# Nanobody mutations at the surface of a DUF7673 domain

Target, a DUF7673 domain-containing protein from Pseudomonadota: MQMTPRQSAAYRYLLNHALVHLTDTARAAGAILLNSYNDELPNTEFKIGRFRHFDSINRANVLTYLDWLGSAPGLYPPSSDMDKLKRAWMERGWF

Starting nanobody (VHH): DVQLQASGGGSVQAGGSLRLSCVASQNVLPGNLSGWYRQVPGSQRERVALIFEKEKYNAGSVEGRFTISRDNAKNSIYLQMNNLKPEDSAVYYCRAFPKRSYWGQGTQVTVSS

In silico complex, binder last:
């Protein structure tokens, strides 16, 4: 994974937020991560208008993560982390 | 390349049962999100059932009637379909979601009234 320290911190923040919380913002963070990993995963479409509902911390972390995503087209989030998020989404019924 | 082969379809009377099988040519089913979709001509494929590890999901229209399961030793997933209704008639496809998604070829299920 070729993230800068700031990008790695943003990724880990979003991942933890999505794993721990059941808020709309946490679900949106999870959708962004899962969609960036495999955009055919069900119910992971991110509607850009939802970005308006992020607090400033989540907004900054999403922008930083998306910068990595756009600059690293052959790289993906770790599969082990995505498995944790998939497990959480299955338990929550969000797929 | 990964191949998913779905089988077990057929014709059955309303109220009847069928069991669909999906076998993968490689280890894309164990440990990955996978499941069954169905499609009638002219419509988009719709999600029927998903499995990931011990967790299972069923679409509301099939809840209580369909059960997804997995056999990792046989590299297979299954869909047990009970109390079939004419509206369940469709081509059923299996799918796996590792890093890249894969579709099976599909198996026809027809339910007569």

The site combines helical target residues D83, K86, R87, M90 and E91 with loop residues N38, E40, L41, P42, G93 and F95. Numbering is sequential along each chain and follows no antibody scheme. All structures and binding effects here come from computation, not experiment. Each candidate is made from and compared with the current lead, initially the starting nanobody.

## The M90 patch and the E40 loop

The first candidate carries L33->W in CDR1, and predicted binding is weaker. The leucine rests against target M90 and F95, whereas the tryptophan variant cannot be placed reliably. The large indole may fit this hydrophobic patch poorly.

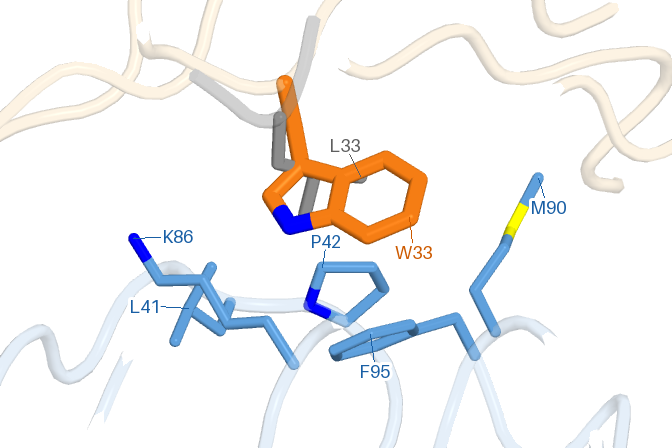
Binder L33->W near target P42, M90 and F95, with the old side chain gray, the new one orange and target residues blue. Here and below, any dashes link polar atoms that lie close in one sampled model; a bond that most other predictions lack is treated as absent in the text.

R100->L, in CDR3, is predicted to be neutral and is not kept. Either side chain only grazes target N38, which suggests that the charge here matters little.

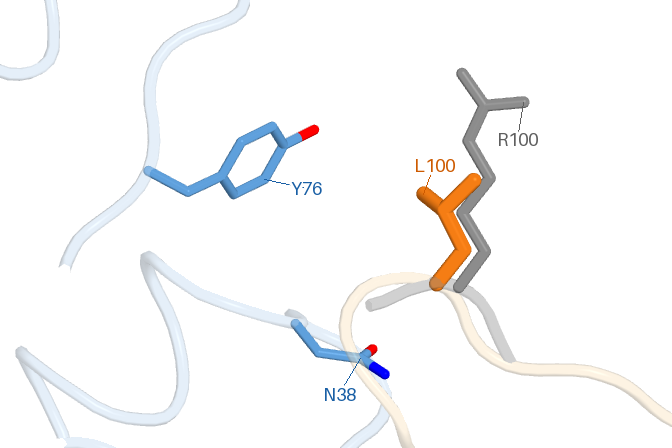
Binder R100->L with target N38 and Y76.

The CDR3 mutation R95->E is predicted to destabilize the complex. The arginine lies against target E40 and forms a salt bridge with it. Glutamate would put one negative charge beside another, a plausible reason why no dependable binding geometry emerges.

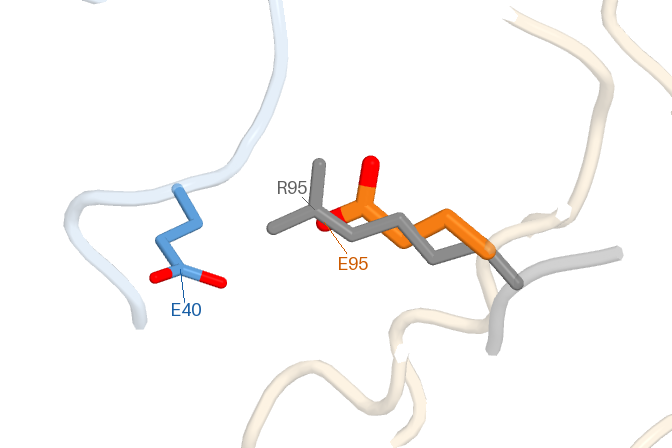
Binder R95->E with target E40.

With F52->G in CDR2, predicted affinity is lower. The phenylalanine covers target D83, K86, R87 and M90, where a ring can lie on the nonpolar portions of long side chains. Glycine presumably leaves this surface bare, although the variant's placement is uncertain.

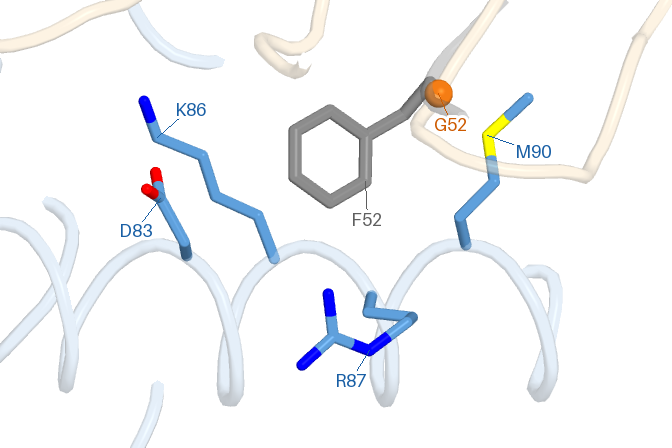
Binder F52->G with target D83, K86, R87 and M90.

Together, I51->W in CDR2 and F97->Y in CDR3 are predicted to be deleterious. Binder I51 only brushes target M90, while F97 lies on target E40, L41 and P42 and makes a backbone hydrogen bond to K86. The variant has no trustworthy model, and the loss cannot be assigned to either mutation.

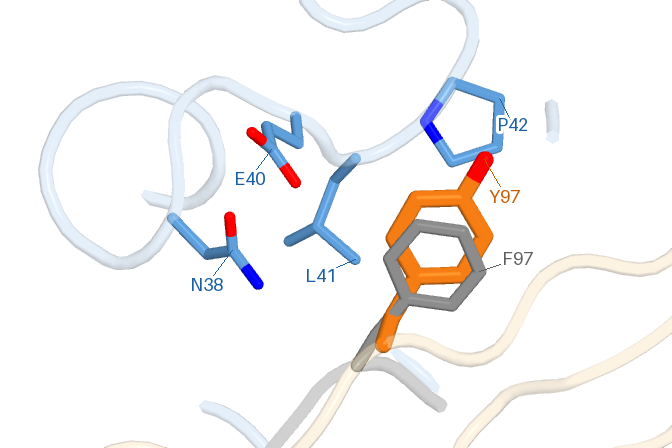
Binder F97->Y with target N38, E40, L41 and P42.

Predicted binding is weaker with L33->V. Valine is hydrophobic but shorter, and may not reach target M90 and F95 as leucine does; its contacts remain unresolved. Taken with the tryptophan result, this suggests that the position needs a particular size and shape.

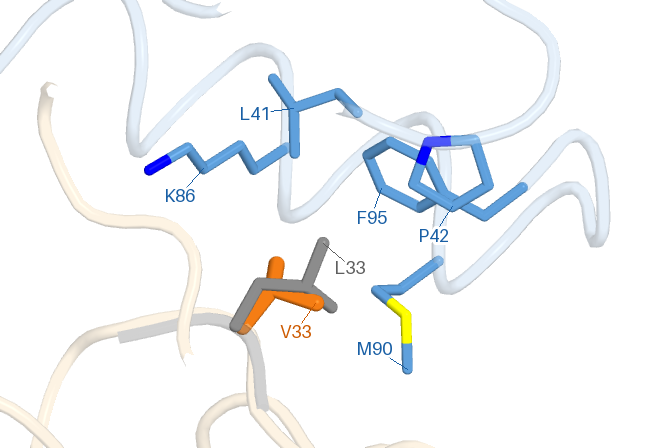
Binder L33->V near target P42, M90 and F95.

F97->N lowers predicted affinity. A small polar amide replaces the ring that covers target E40, L41 and P42, probably sacrificing nonpolar contact. No reliable arrangement is found, and the starting nanobody remains the current lead.

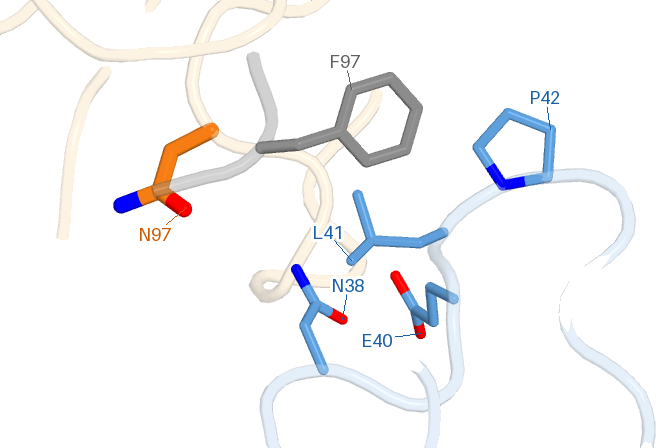
Binder F97->N, laid onto the earlier design's pose, with target N38, E40, L41 and P42.

## The surroundings of M90 and G93

Y57->N, in CDR2, is predicted to stabilize the complex, and this candidate becomes the current lead. Tyrosine skims target M90, and asparagine lightly touches both M90 and G93. Elsewhere, binder L33 gains contact with target P42, but binder E53 approaches the like-charged target D83. Two hydrogen bonds also disappear, from binder R47 to the target F95 backbone and from the binder F97 backbone to target K86. A smaller residue may let the nanobody settle differently, but these mixed changes do not clearly explain the gain.

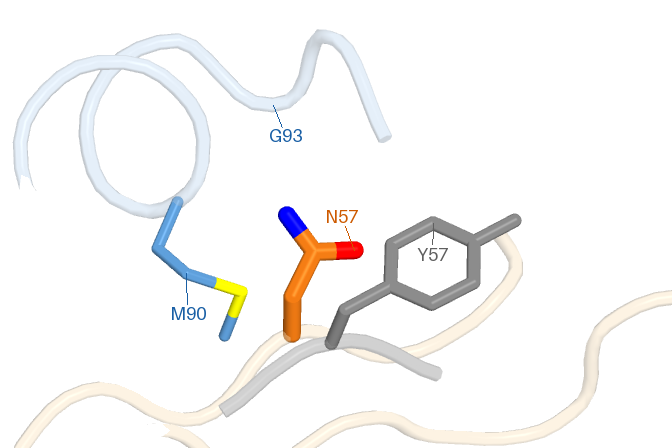
Binder Y57->N with target M90 and G93.

N57->T leaves predicted affinity essentially unchanged. Threonine sits more firmly on target M90, and binder E53 is no longer close to target D83. Either small polar residue seems acceptable, and the current lead retains asparagine.

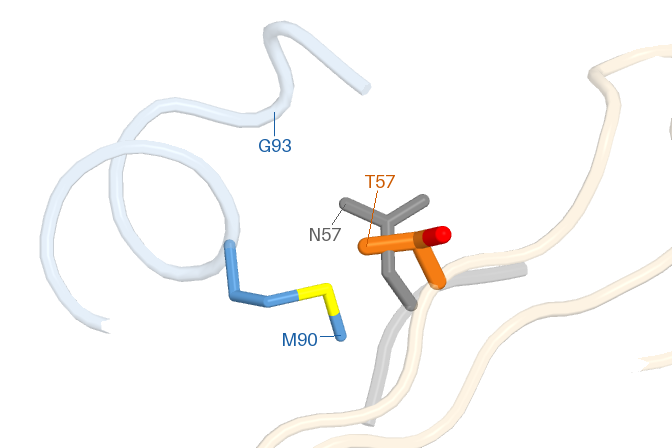
Binder N57->T with target M90 and G93.

Combining L33->Y with the reversion N57->Y makes predicted binding much weaker. In the current lead, L33 contacts target P42, M90 and F95, and N57 grazes M90 and G93; the variant cannot be positioned with confidence. Both mutations may contribute, since the reversion undoes a predicted gain and tyrosine at 33 adds bulk where tryptophan fares poorly.

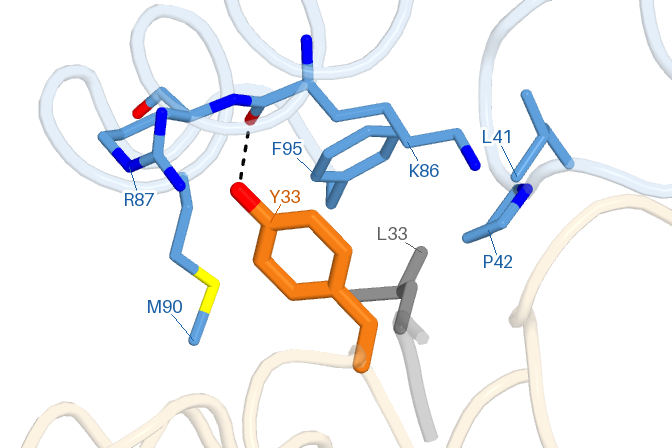
Binder L33->Y near target P42, M90 and F95.

## CDR3 along the N38–P42 loop

F97->R is predicted to be strongly deleterious. Arginine might seem a natural partner for target E40, but the phenylalanine also covers nonpolar L41 and P42, which probably suit a charged group poorly. Where the variant would sit is unclear.

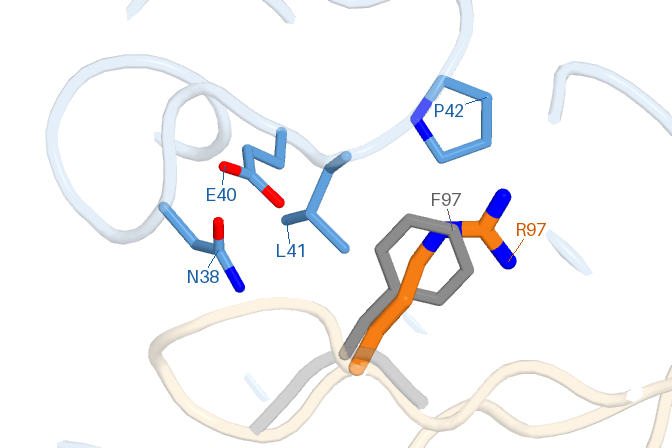
Binder F97->R with target N38, E40, L41 and P42.

With P98->A and K99->S together, predicted binding is stronger, and both are carried forward. Position 98 keeps its backbone hydrogen bond to target N38. At 99, lysine's faint contacts with target N38 and Y76 shrink to a touch on N38 alone, while binder E53 gains packing against target R87. Removing proline's constraint or the long lysine may ease the loop's fit, but their effects are not separated.

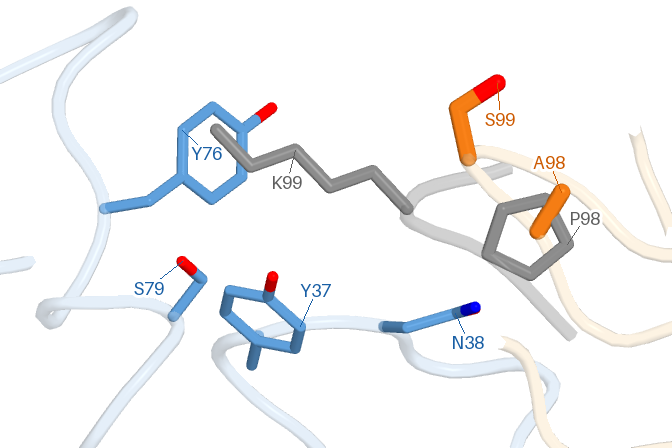
Binder P98->A and K99->S with target Y37, N38, Y76 and S79.

For F97->Q, predicted affinity is far lower. Glutamine keeps contact with target L41 and hydrogen-bonds to the E40 backbone, as binder R95 now does too. However, the ring's packing on target E40 and P42 is lost, along with that of binder E53 on target R87. The new hydrogen bonds apparently cannot replace the aromatic contact.

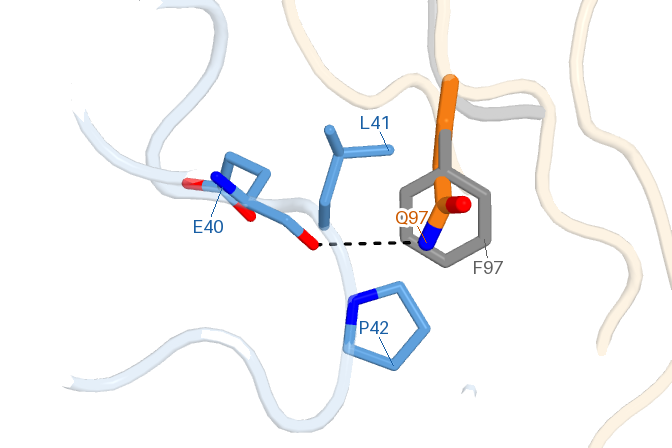
Binder F97->Q with target E40, L41 and P42.

## The R87–E91 helix face and nearby loops

The CDR2 mutation E55->I is predicted to be beneficial and enters the current lead. Glutamate packs only against target M90, whereas isoleucine spans R87, M90 and E91, and binder R47 recovers its hydrogen bond to the target F95 backbone. The branched hydrocarbon likely suits the methionine and the aliphatic stems of its neighbors. It also removes a negative charge that lies close to target E91 in the starting model.

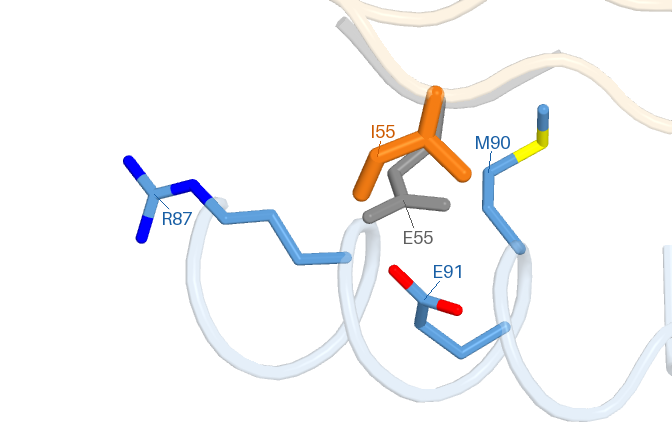
Binder E55->I with target R87, M90 and E91.

In this background, F97->Q is predicted to destabilize the complex. Phenylalanine here rests on target L41 and P42, while glutamine contacts E40 and L41 and bonds to the E40 backbone. Binder R95 and S101 also gain hydrogen bonds to target E40. As before, added polar contacts do not seem to compensate for losing the ring on P42.

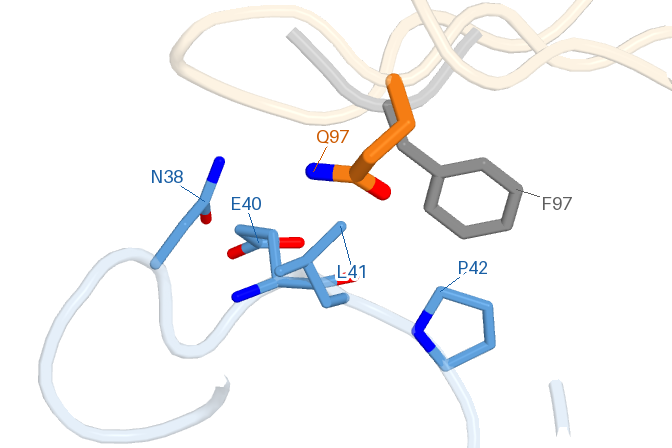
Binder F97->Q with target N38, E40, L41 and P42.

L50->D, in CDR2, makes predicted binding far weaker. Leucine contacts target M90 and F95, but aspartate reaches only M90, and binder R47 loses its bond to the F95 backbone. Pressing a carboxylate against a hydrophobic patch probably adds a desolvation cost to the lost packing.

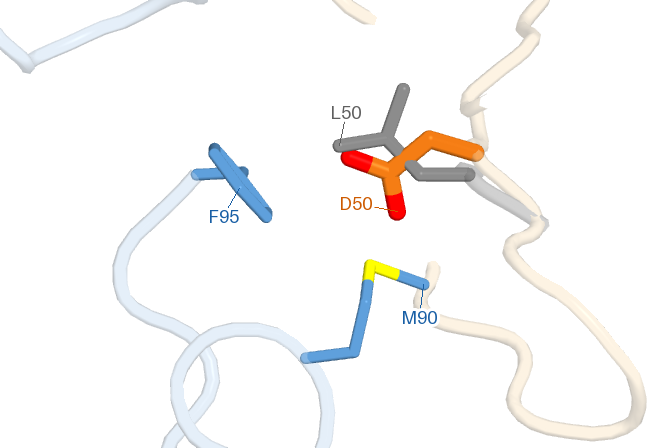
Binder L50->D with target M90 and F95.

## The assembled interface

The best design carries E55->I, Y57->N, P98->A and K99->S. Its predicted binding is much stronger than that of the starting nanobody, and its interface is modelled with confidence.

Its sequence is: DVQLQASGGGSVQAGGSLRLSCVASQNVLPGNLSGWYRQVPGSQRERVALIFEKIKNNAGSVEGRFTISRDNAKNSIYLQMNNLKPEDSAVYYCRAFASRSYWGQGTQVTVSS

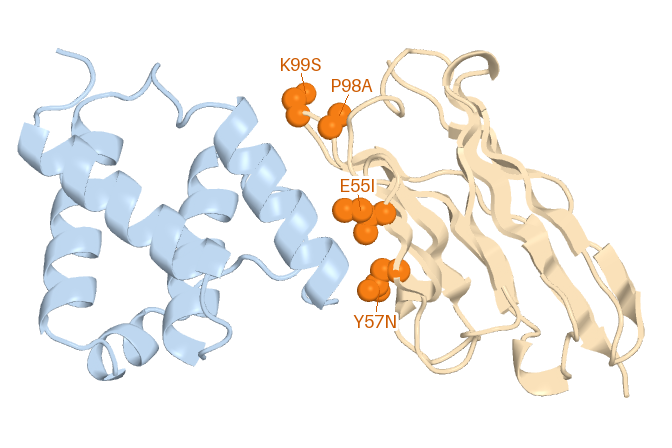
The whole final complex, with the target pale blue, the binder pale orange and side chains that differ from the start as orange spheres.

## What the predictions favor

The predictions favor hydrophobic coverage centered on target M90. Binder L33 and L50 both meet M90 and F95, F52 lies across D83, K86, R87 and M90, and I55 covers R87, M90 and E91. On the target's L41–P42 surface, phenylalanine at binder position 97 is preferred to every replacement examined.

Polar contacts surround this core. In the final model, binder R47 and N57 hydrogen-bond to the backbones of target F95 and M90, and binder E53 forms a salt bridge with target R87 despite lying near D83. The backbones of binder A98 and S101 bond to target N38 and E40. A small polar residue suits binder position 57, alanine and serine are favored as a pair at 98 and 99, and position 100 accepts arginine or leucine.

The predictions argue against enlarging or shortening binder L33, stripping the ring from 52, and placing an acid at 50 or 95. They also disfavor polar or charged residues at 97, even when these bring extra hydrogen bonds.